User: My target is the Modulator of Rnase II stability from Gammaproteobacteria, possibly just one domain of it. I have a 68-residue minibinder as a starting point.
Target sequence: MGLCILIWIILKKVNDAYGHLFGDQLLRDVSLAILSCLEHDQVLARPGGDEFLVLASNTSQSALEAMASRILTRLRLPFRIGLIEVYTSCSVGIALSPEHGSDSAAIIRHADTAMYTAKEGGRGQFCVFTPE
Starting binder: SSKFKKEYKLLADLIFEAFGPQLSPEEREEFKKKLEEAVKKAVENGESLEIFWANLLKIMKEFGLYFN

Here is the predicted structure of the unmutated complex.
């Protein structure tokens, strides 16, 4: 309960025809958009590529679900980079300590599994990890 | 004795895994040392998890990693 940890976010891929500088700017703008949905004591990391990780402590599952919903809603809005307007989406996985693991590797893996379930379910949604 | 020893270690490990790769090798070693010191102090002092998390965020800020 008091130690709730992980939101894994994967961004829907955008056409690489725009090049690396465009992609880098999009990822920066997405980072800022996600940050705008976080509380002051929540932190955002980008482990690489089009994936993002949010760490939160001293929160509840319902608060994390509300945050995931805000992120999903925010990322449905288009991003404007120069003259190009981009629509994307994300898939979000949530895992909680200690319910979904007692070490960092397990919690990270389970959040990733939940995120993949959300992605395969059609994107634009979140899933909370379930053991089965 | 440490009421939250496992929890302190978990939070520190998550922070290091998430943010350590952004740092130079030298900064990463300093970051790891700071995180380990924070865990040791939290165990010794019986810190609440709220206080411990705030201390981790302060360490992240010292390394330019905290954005909120």
């Amino acid at each position: 309960m008091g130690l709730c940890i992980l939101i894994w976010i994967i961004l829907k891929k955008v056409n690489d025809a725009y090049g690396h500088l465009f992609g880098d700017q999009l990822l920066r703008d997405v980072s800022l958009a996600i940050l705008s949905c976080l509380e002051h004591d929540q932190v955002l990391a980008r482990p690489g590529g089009d994936e993002f990780l949010v760490l939160a402590s001293n929160t509840s599952q319902s608060a994390l679900e509300a945050m995931a919903s805000r992120i999903l809603t925010r990322l449905r809005l288009p991003f404007r980079i120069g003259l190009i307007e981009v629509y994307t989406s994300c898939s979000v996985g949530i895992a909680l300590s200690p319910e979904h693991g007692s070490d960092s590797a397990a919690i990270i893996r389970h959040a990733d599994t939940a995120m993949y379930t959300a992605k395969e379910g059609g994107r634009g949604q979140f899933c909370v990890f379930t053991p089965e | 004795s440490s009421k939250f020893k496992k929890e302190y270690k978990l939070l520190a490990d998550l922070i290091f895994e998430a943010f350590g790769p952004q740092l130079s090798p030298e900064e990463r070693e300093e970051f790891k040392k700071k995180l380990e010191e924070a865990v040791k102090k939290a165990v010794e002092n019986g810190e609440s998890l709220e206080i411990f998390w705030a201390n981790l965020l302060k360490i992240m800020k010292e390394f330019g990693l905290y954005f909120n």
What does the site look like, and what holds the binder there?

Advisor: The site is a mostly greasy surface with polar edges. Target strands supply Val43, Leu44, Ala45 and Leu55, a target helix supplies Ser104, Ile107 and Ile108, and loops around His40 and Asp41 form a rim. The binder covers it with its first helix (Leu10, Leu14, Ile15, Glu17, Phe19), its third helix (Glu50, Trp53, Leu57, Met60) and its C-terminal loop (Tyr66, Phe67, Asn68). The structures are modelled, and the binding outcomes are judged from those modelled interfaces, not from any experiment.

User: Start with E7A/F19W. Would it help or hurt the interaction with the target?

Advisor: Both positions are in the binder's first helix. Glu7 has no steady target contact, while Phe19 lies against the target's Val43, Leu44 and Ala45. The prediction is hurt, by a wide margin, so the starting design remains the incumbent. The model gives no trustworthy placement for either new side chain, so the contacts don't explain the loss. Tryptophan's extra bulk where Phe19 sat is one possible reason.

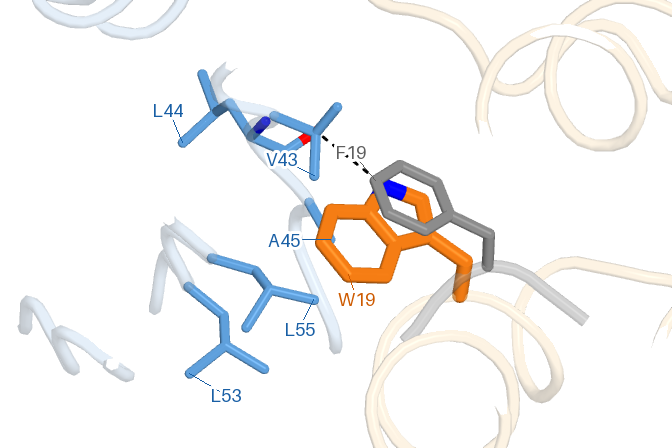
F19W on the binder, with the old side chain in gray, the new one in orange and the target's Val43, Leu44, Ala45, Leu53 and Leu55 in blue. Throughout, dashed lines are the polar contacts of just the one model drawn; the text counts only contacts that most of the models share.

User: Were the binder to carry E50V/F67Y, how would it fare against the incumbent?

Advisor: Glu50, in the third helix, rests on the target's Asn58, and Phe67, in the C-terminal loop, covers Leu35. This step is predicted to come out far worse than the incumbent, which stays. Tyr67 still covers Leu35, but Val50 has only a glancing touch on Asn58. Valine can't offer a polar neighbour like Asn58 what glutamate can, which may matter, though the two swaps aren't separated.

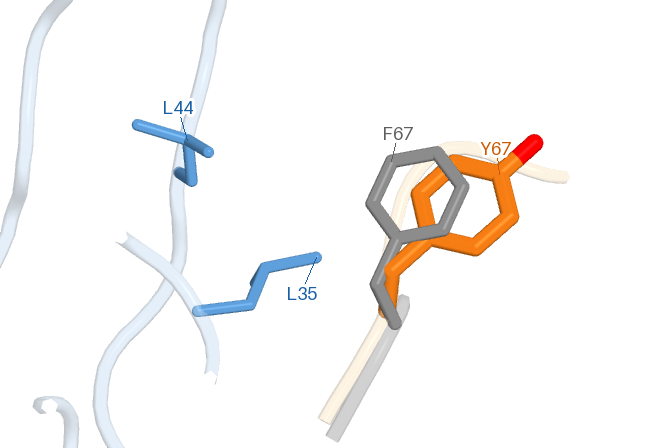
F67Y on the binder, near the target's Leu35 and Leu44.

User: I only have budget for variants that improve binding. Does E7P/E50H qualify?

Advisor: Glu7 still has no steady partner on the target, and Glu50 rests on Asn58. It doesn't qualify: predicted binding goes down sharply, and the incumbent is unchanged. Neither new residue is placed reliably, so there are no new contacts to read. Proline generally disrupts a helix, and position 7 is inside one, so damage to the binder's own fold is a plausible cause.

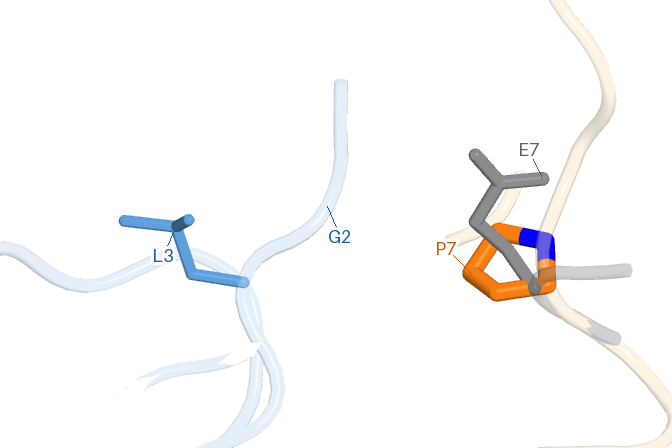
E7P on the binder, near the target's Gly2 and Leu3.

User: Does E7I/L49N reduce how well the binder holds onto the target?

Advisor: Glu7 has no steady contact to lose, and Leu49, in the third helix, only grazes the target's Asn58. Yes, the predicted hold is much reduced, and the incumbent stays. Neither replacement has a dependable position in the model, and the old contacts are too slight to account for so large a drop. The cause is open.

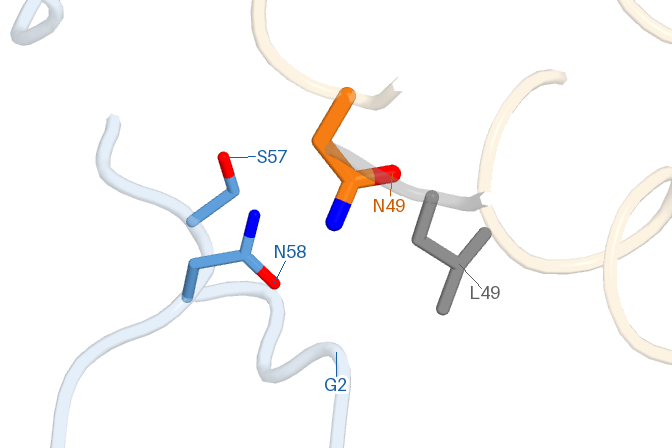
L49N on the binder, near the target's Gly2, Ser57 and Asn58.

User: What's the verdict on L11Y/F67S?

Advisor: Leu11, in the first helix, just brushes the target's Ser57, while Phe67 covers Leu35. Favourable: binding is predicted to improve, and this becomes the incumbent. Tyr11 now lies on Leu3 and Cys4 and hydrogen-bonds to their backbone. Ser67 touches nothing steadily, and the binder's Asn68 loses its hydrogen bonds to the backbone of Glu39 and Gln42. Tyrosine offers both an aromatic ring and a polar group, which probably suits this edge, but the swaps came as a pair.

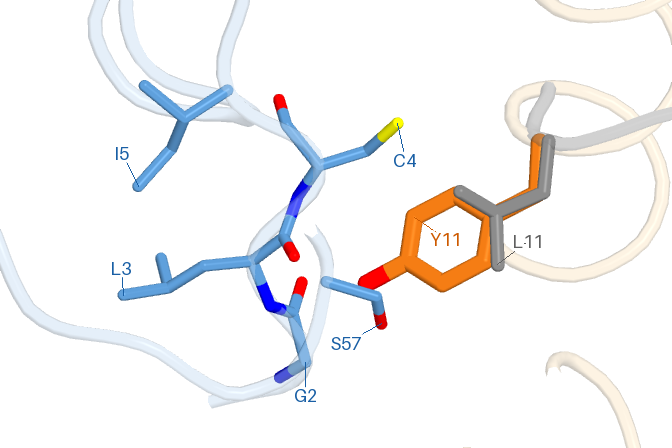
L11Y on the binder, near the target's Gly2, Leu3, Cys4, Ile5 and Ser57.

User: Would E7D/F19N help or hurt the interaction with the target?

Advisor: Glu7 remains without a steady contact, and Phe19 still covers Val43, Leu44 and Ala45. Hurt, and badly, according to the prediction; the incumbent holds. The new side chains have no reliable placement. Asparagine is small and polar, a likely mismatch for that greasy strand surface, though E7D came along with it.

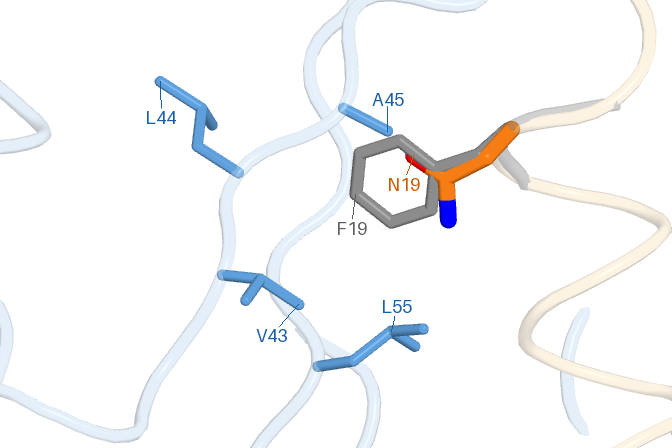
F19N on the binder, laid onto the earlier design's pose, near the target's Val43, Leu44, Ala45 and Leu55.

User: Were the binder to carry L14M/W53Y, how would it fare?

Advisor: In the incumbent, Leu14 of the first helix packs against the target's Cys4, Leu6, Ser104 and Ile108. Trp53 of the third helix covers Leu55 and Ser57 and hydrogen-bonds to the backbone of Asp41. The pair is predicted to be far worse than the incumbent, which stays. Neither new side chain can be placed with confidence. Tyrosine is smaller than tryptophan and may cover less, but nothing here says which swap does the damage.

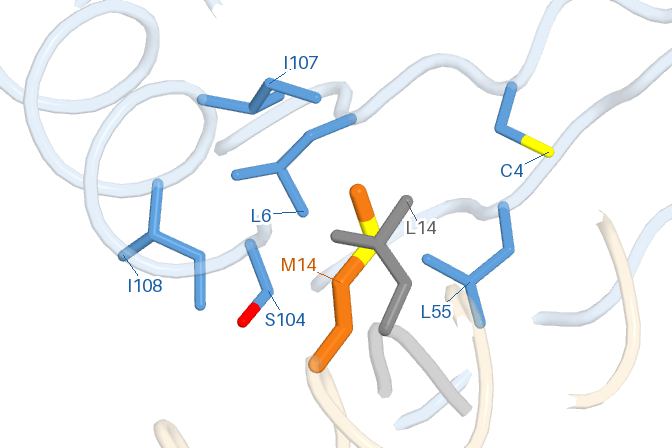
L14M on the binder, near the target's Cys4, Leu6, Leu55, Ser104, Ile107 and Ile108.

User: Same budget rule: does D13E/E50R qualify?

Advisor: Asp13, in the first helix, only grazes the target's Ser104. Glu50 now both rests on Asn58 and hydrogen-bonds to it. It doesn't qualify; predicted binding falls a long way, and the incumbent stays. Glu13 grazes Ser104 just as before, but Arg50 hardly meets Asn58, and the binder's Asn68 comes off His40. Reversing the charge at position 50 may be the problem, though the lost contacts look modest for so large a drop.

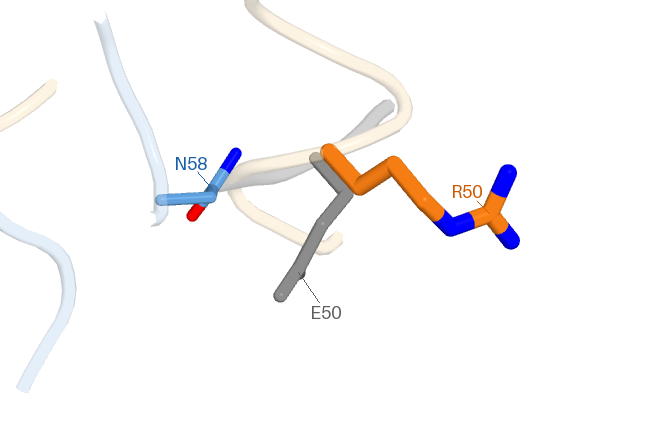
E50R on the binder, near the target's Asn58.

User: Does L14I/L49V reduce the binder's hold on the target?

Advisor: Leu14 packs on Cys4, Leu6, Ser104 and Ile108, and Leu49 now rests on Gly2. Yes, the hold is predicted to weaken greatly, so the incumbent is kept. Ile14 keeps Cys4, Leu6 and Ser104 and adds Leu55, but loses Ile108. Val49 only skims Gly2. Both swaps stay greasy, so a change of shape or size is the likelier fault, and the pair can't be split.

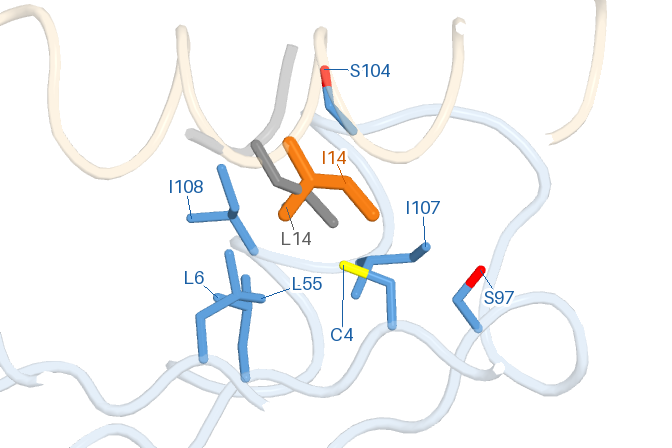
L14I on the binder, near the target's Cys4, Leu6, Leu55, Ser97, Ser104, Ile107 and Ile108.

User: What's the verdict on E17Y/Q22E?

Advisor: Both are in the first helix. Glu17 hydrogen-bonds to the target's Ser104 and lies on Ile108, while Gln22 grazes Ala45 and Arg46. Favourable: binding is predicted to improve, and the pair is carried forward as the new incumbent. Tyr17 gives up Ser104, keeps Ile108 and gains Trp8 and Leu53. Glu22 touches what Gln22 did. Leu14 also reaches Leu55, while Leu10 loses Ile107 and Tyr11 loses its hydrogen bond to Cys4. An aromatic ring probably suits the greasy trio around position 17 better than a charge.

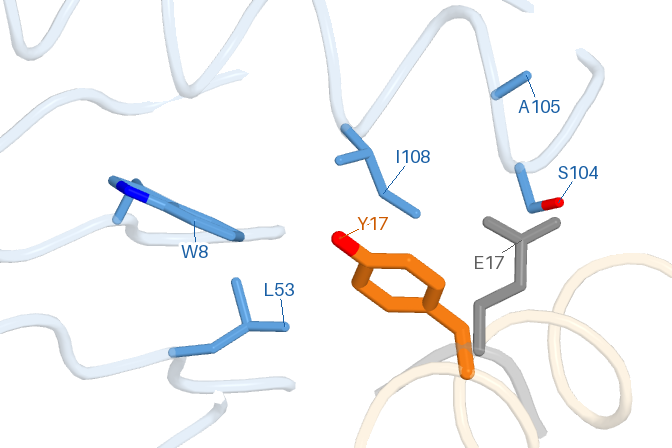
E17Y on the binder, near the target's Trp8, Leu53, Ser104, Ala105 and Ile108.

User: Would Y17R/E22P help or hurt?

Advisor: Tyr17 covers Trp8, Leu53 and Ile108; Glu22 grazes Ala45 and Arg46. The prediction is hurt, plainly, and the incumbent stays. Arg17 hydrogen-bonds to Ser104 and keeps Ile108, but leaves Trp8 and Leu53. Pro22 has no steady contact. Leu14 also loses Leu55, even as Leu10, Tyr11 and Asp13 pick up new contacts. A charged side chain is likely a poorer cover for Trp8 and Leu53, though E22P may share the blame.

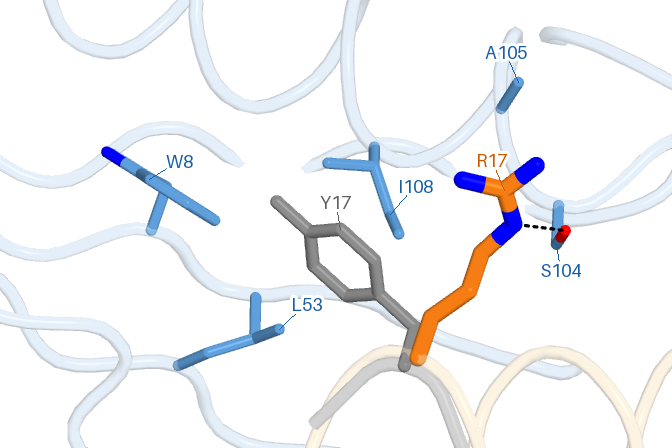
Y17R on the binder, near the target's Trp8, Leu53, Ser104, Ala105 and Ile108.

User: Were the binder to carry I15M/M60L, how would it fare against the incumbent?

Advisor: Ile15, in the first helix, sits on the target's Leu55, and Met60, in the third, on Val43. This one is predicted to be better, and it takes over as the incumbent. Met15 covers Val43 as well as Leu55, and Leu60 keeps Val43. Nearby, the binder's Ala18 meets Leu53, Pro21 meets Pro47, and Glu22 hydrogen-bonds to the backbone of Arg46. Methionine's longer, flexible side chain may explain the wider reach, but the two swaps aren't isolated.

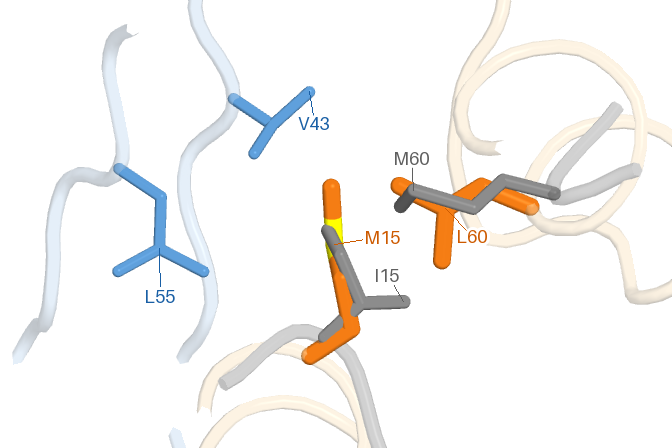
I15M and M60L on the binder, near the target's Val43 and Leu55.

User: Does D13E/E22L qualify for a budget that only covers improvements?

Advisor: Asp13 grazes Ser104, and Glu22 lies on Arg46 while hydrogen-bonding to its backbone. It doesn't qualify; predicted binding goes down, and the incumbent stays. Glu13 gains a hydrogen bond to Ser104, but Leu22 trades Arg46 for Pro47, and Ala18 loses Leu53. Leucine's side chain can't hydrogen-bond, so the lost link to Arg46 is a reasonable suspect.

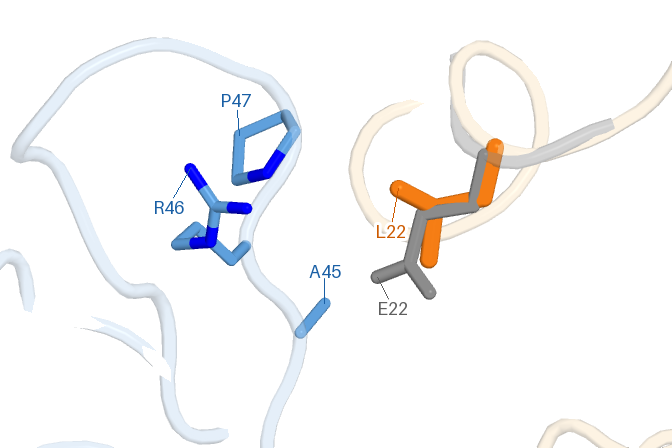
E22L on the binder, near the target's Ala45, Arg46 and Pro47.

User: Does Y11H/E22G reduce how well the binder holds on?

Advisor: Tyr11 now packs on Leu3, Cys4 and Ser57 and hydrogen-bonds to Ser57. Glu22 has its Arg46 contacts. No, the predicted hold is about the same, and the incumbent keeps its place. His11 still hydrogen-bonds to Ser57, adds a bond to the backbone of Leu3 and stays on Cys4. Gly22 touches nothing steadily. Met15, Ala18 and Pro21 each lose a contact, while Leu14 gains Ile107. Histidine is also aromatic and polar, which may be why it copes. The Glu22 contacts look less essential than the previous step suggested.

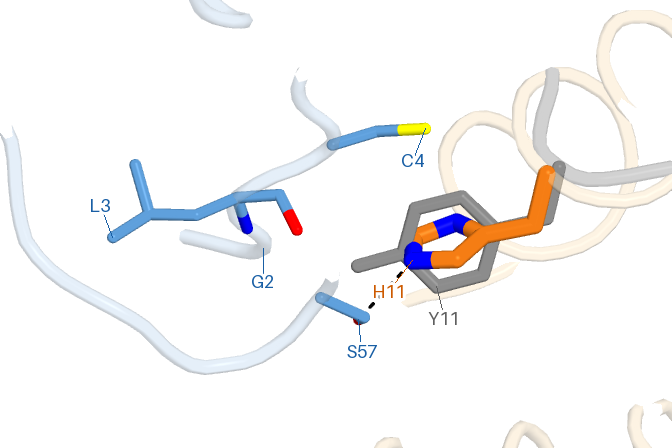
Y11H on the binder, near the target's Gly2, Leu3, Cys4 and Ser57.

User: What's the verdict on Y11I/W53N?

Advisor: Tyr11 has its contacts with Leu3, Cys4 and Ser57. Trp53 covers Leu55, Ala56 and Ser57 and hydrogen-bonds to the backbone of Asp41. Unfavourable, with much weaker binding predicted; the incumbent stays. Ile11 just skims Ser57, and Asn53 keeps only a hydrogen bond to Ser57. Leu14, Ala18 and Glu22 each lose a contact too. Small, polar asparagine can't replace tryptophan's broad greasy cover, a likely part of the loss, with Y11I possibly adding to it.

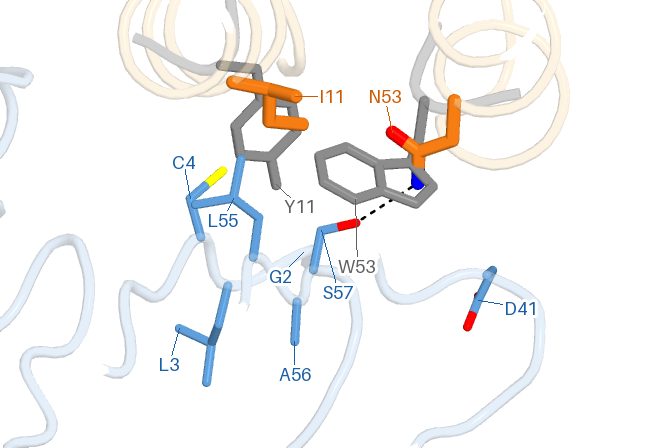
Y11I and W53N on the binder, near the target's Gly2, Leu3, Cys4, Asp41, Leu55, Ala56 and Ser57.

User: Would Y11M/M15I help or hurt?

Advisor: Tyr11 is on Leu3, Cys4 and Ser57, and Met15 on Val43 and Leu55. Neither, really: the prediction is level, and the incumbent is retained. Met11 keeps Leu3 and Cys4 but not Ser57, and Ile15 keeps only Leu55. Tyr17 leaves Trp8, while Glu7 gains Leu3 and Leu14 gains Ile107. Both new side chains are still greasy, which may be enough here.

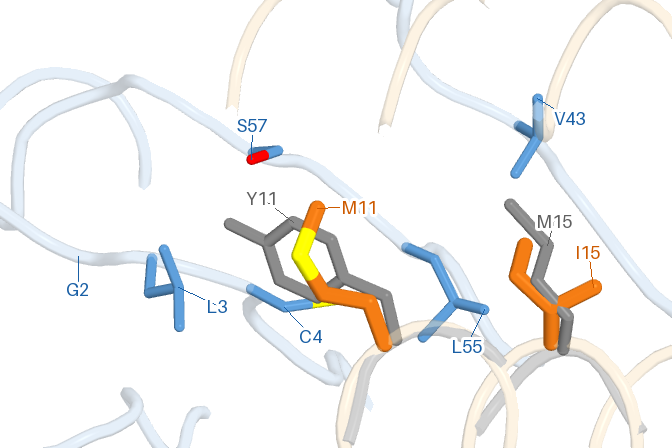
Y11M and M15I on the binder, near the target's Gly2, Leu3, Cys4, Val43, Leu55 and Ser57.

User: Were the binder to carry L10I/L60E, how would it compare?

Advisor: Leu10, in the first helix, packs on Cys4, Asp103 and Ser104, and Leu60 on Val43. It is predicted to be far worse than the incumbent, which stays. Ile10 keeps only Asp103, and Glu60 has no steady contact. Met15, Ala18 and Pro21 lose theirs as well. A charged glutamate is a poor match for greasy Val43, a likely contributor, though L10I can't be cleared.

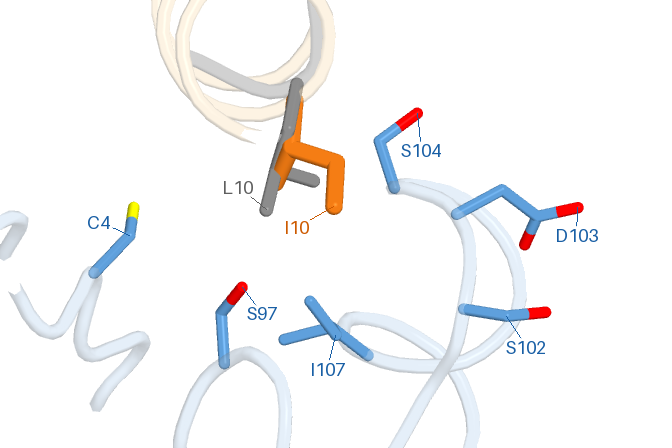
L10I on the binder, near the target's Cys4, Ser97, Ser102, Asp103, Ser104 and Ile107.

User: And L14N/Y17I: does it qualify as an improvement?

Advisor: Leu14 packs on Cys4, Leu55, Ser104 and Ile108, and Tyr17 on Trp8, Leu53 and Ile108. It doesn't; binding is predicted to drop heavily, and the incumbent stands. Neither new side chain has a believable placement. Polar asparagine in Leu14's greasy surroundings is a likely fault, but Y17I is not excluded.

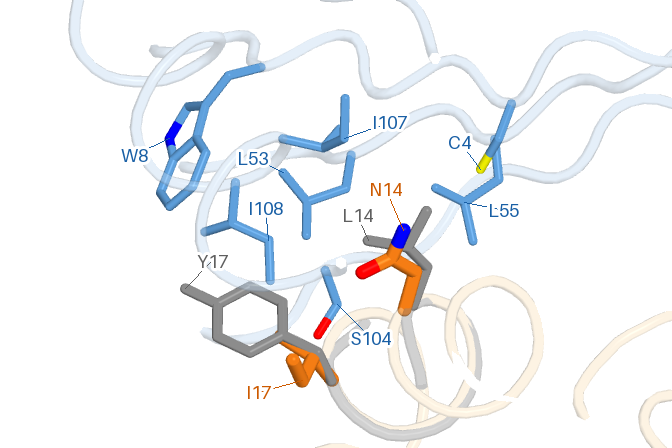
L14N and Y17I on the binder, laid onto the earlier design's pose, near the target's Cys4, Trp8, Leu53, Leu55, Ser104, Ile107 and Ile108.

User: So which design ends up best, and what does this target want from a binder?

Advisor: The best is the incumbent that arose with I15M/M60L. It also carries L11Y/F67S and E17Y/Q22E, and is predicted to bind far better than the start.
Final design: SSKFKKEYKLYADLMFYAFGPELSPEEREEFKKKLEEAVKKAVENGESLEIFWANLLKILKEFGLYSN

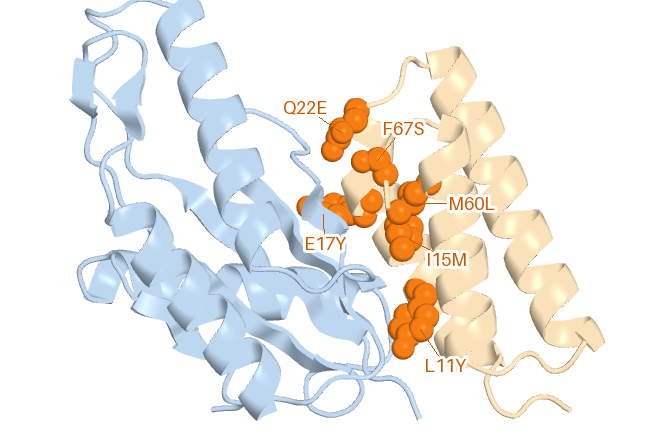
The whole final complex, with the target in pale blue, the binder in pale orange and the side chains that differ from the start as orange spheres.

The predictions favor a greasy first helix. Keep leucine at 10 and 14: L10I, L14M, L14I and L14N all sit in heavily losing pairs. Keep Phe19 on Val43, Leu44 and Ala45, since neither tryptophan nor asparagine fares well there. Tyrosine looks best at 17, over Trp8, Leu53 and Ile108; glutamate and arginine cover less. Position 11 wants contact with Leu3 and Cys4, where tyrosine, histidine and methionine all seem workable. Position 15 accepts methionine or isoleucine.

On the third helix, keep Trp53 over Leu55 and its neighbours, and a greasy residue at 60 against Val43. Keep Leu49 and Glu50 too, though their contacts don't fully explain why changes there go badly. In the loop, Tyr66 and Asn68 hydrogen-bond to the backbone of His40 and remain untested, while Phe67 looks dispensable.

Avoid charged or small polar side chains over the greasy strands, and proline within the helices. Glu22 is optional at best: leucine and proline appear in losing pairs, yet glycine in a level one. Every step joined two swaps, so these are leanings, not isolated effects.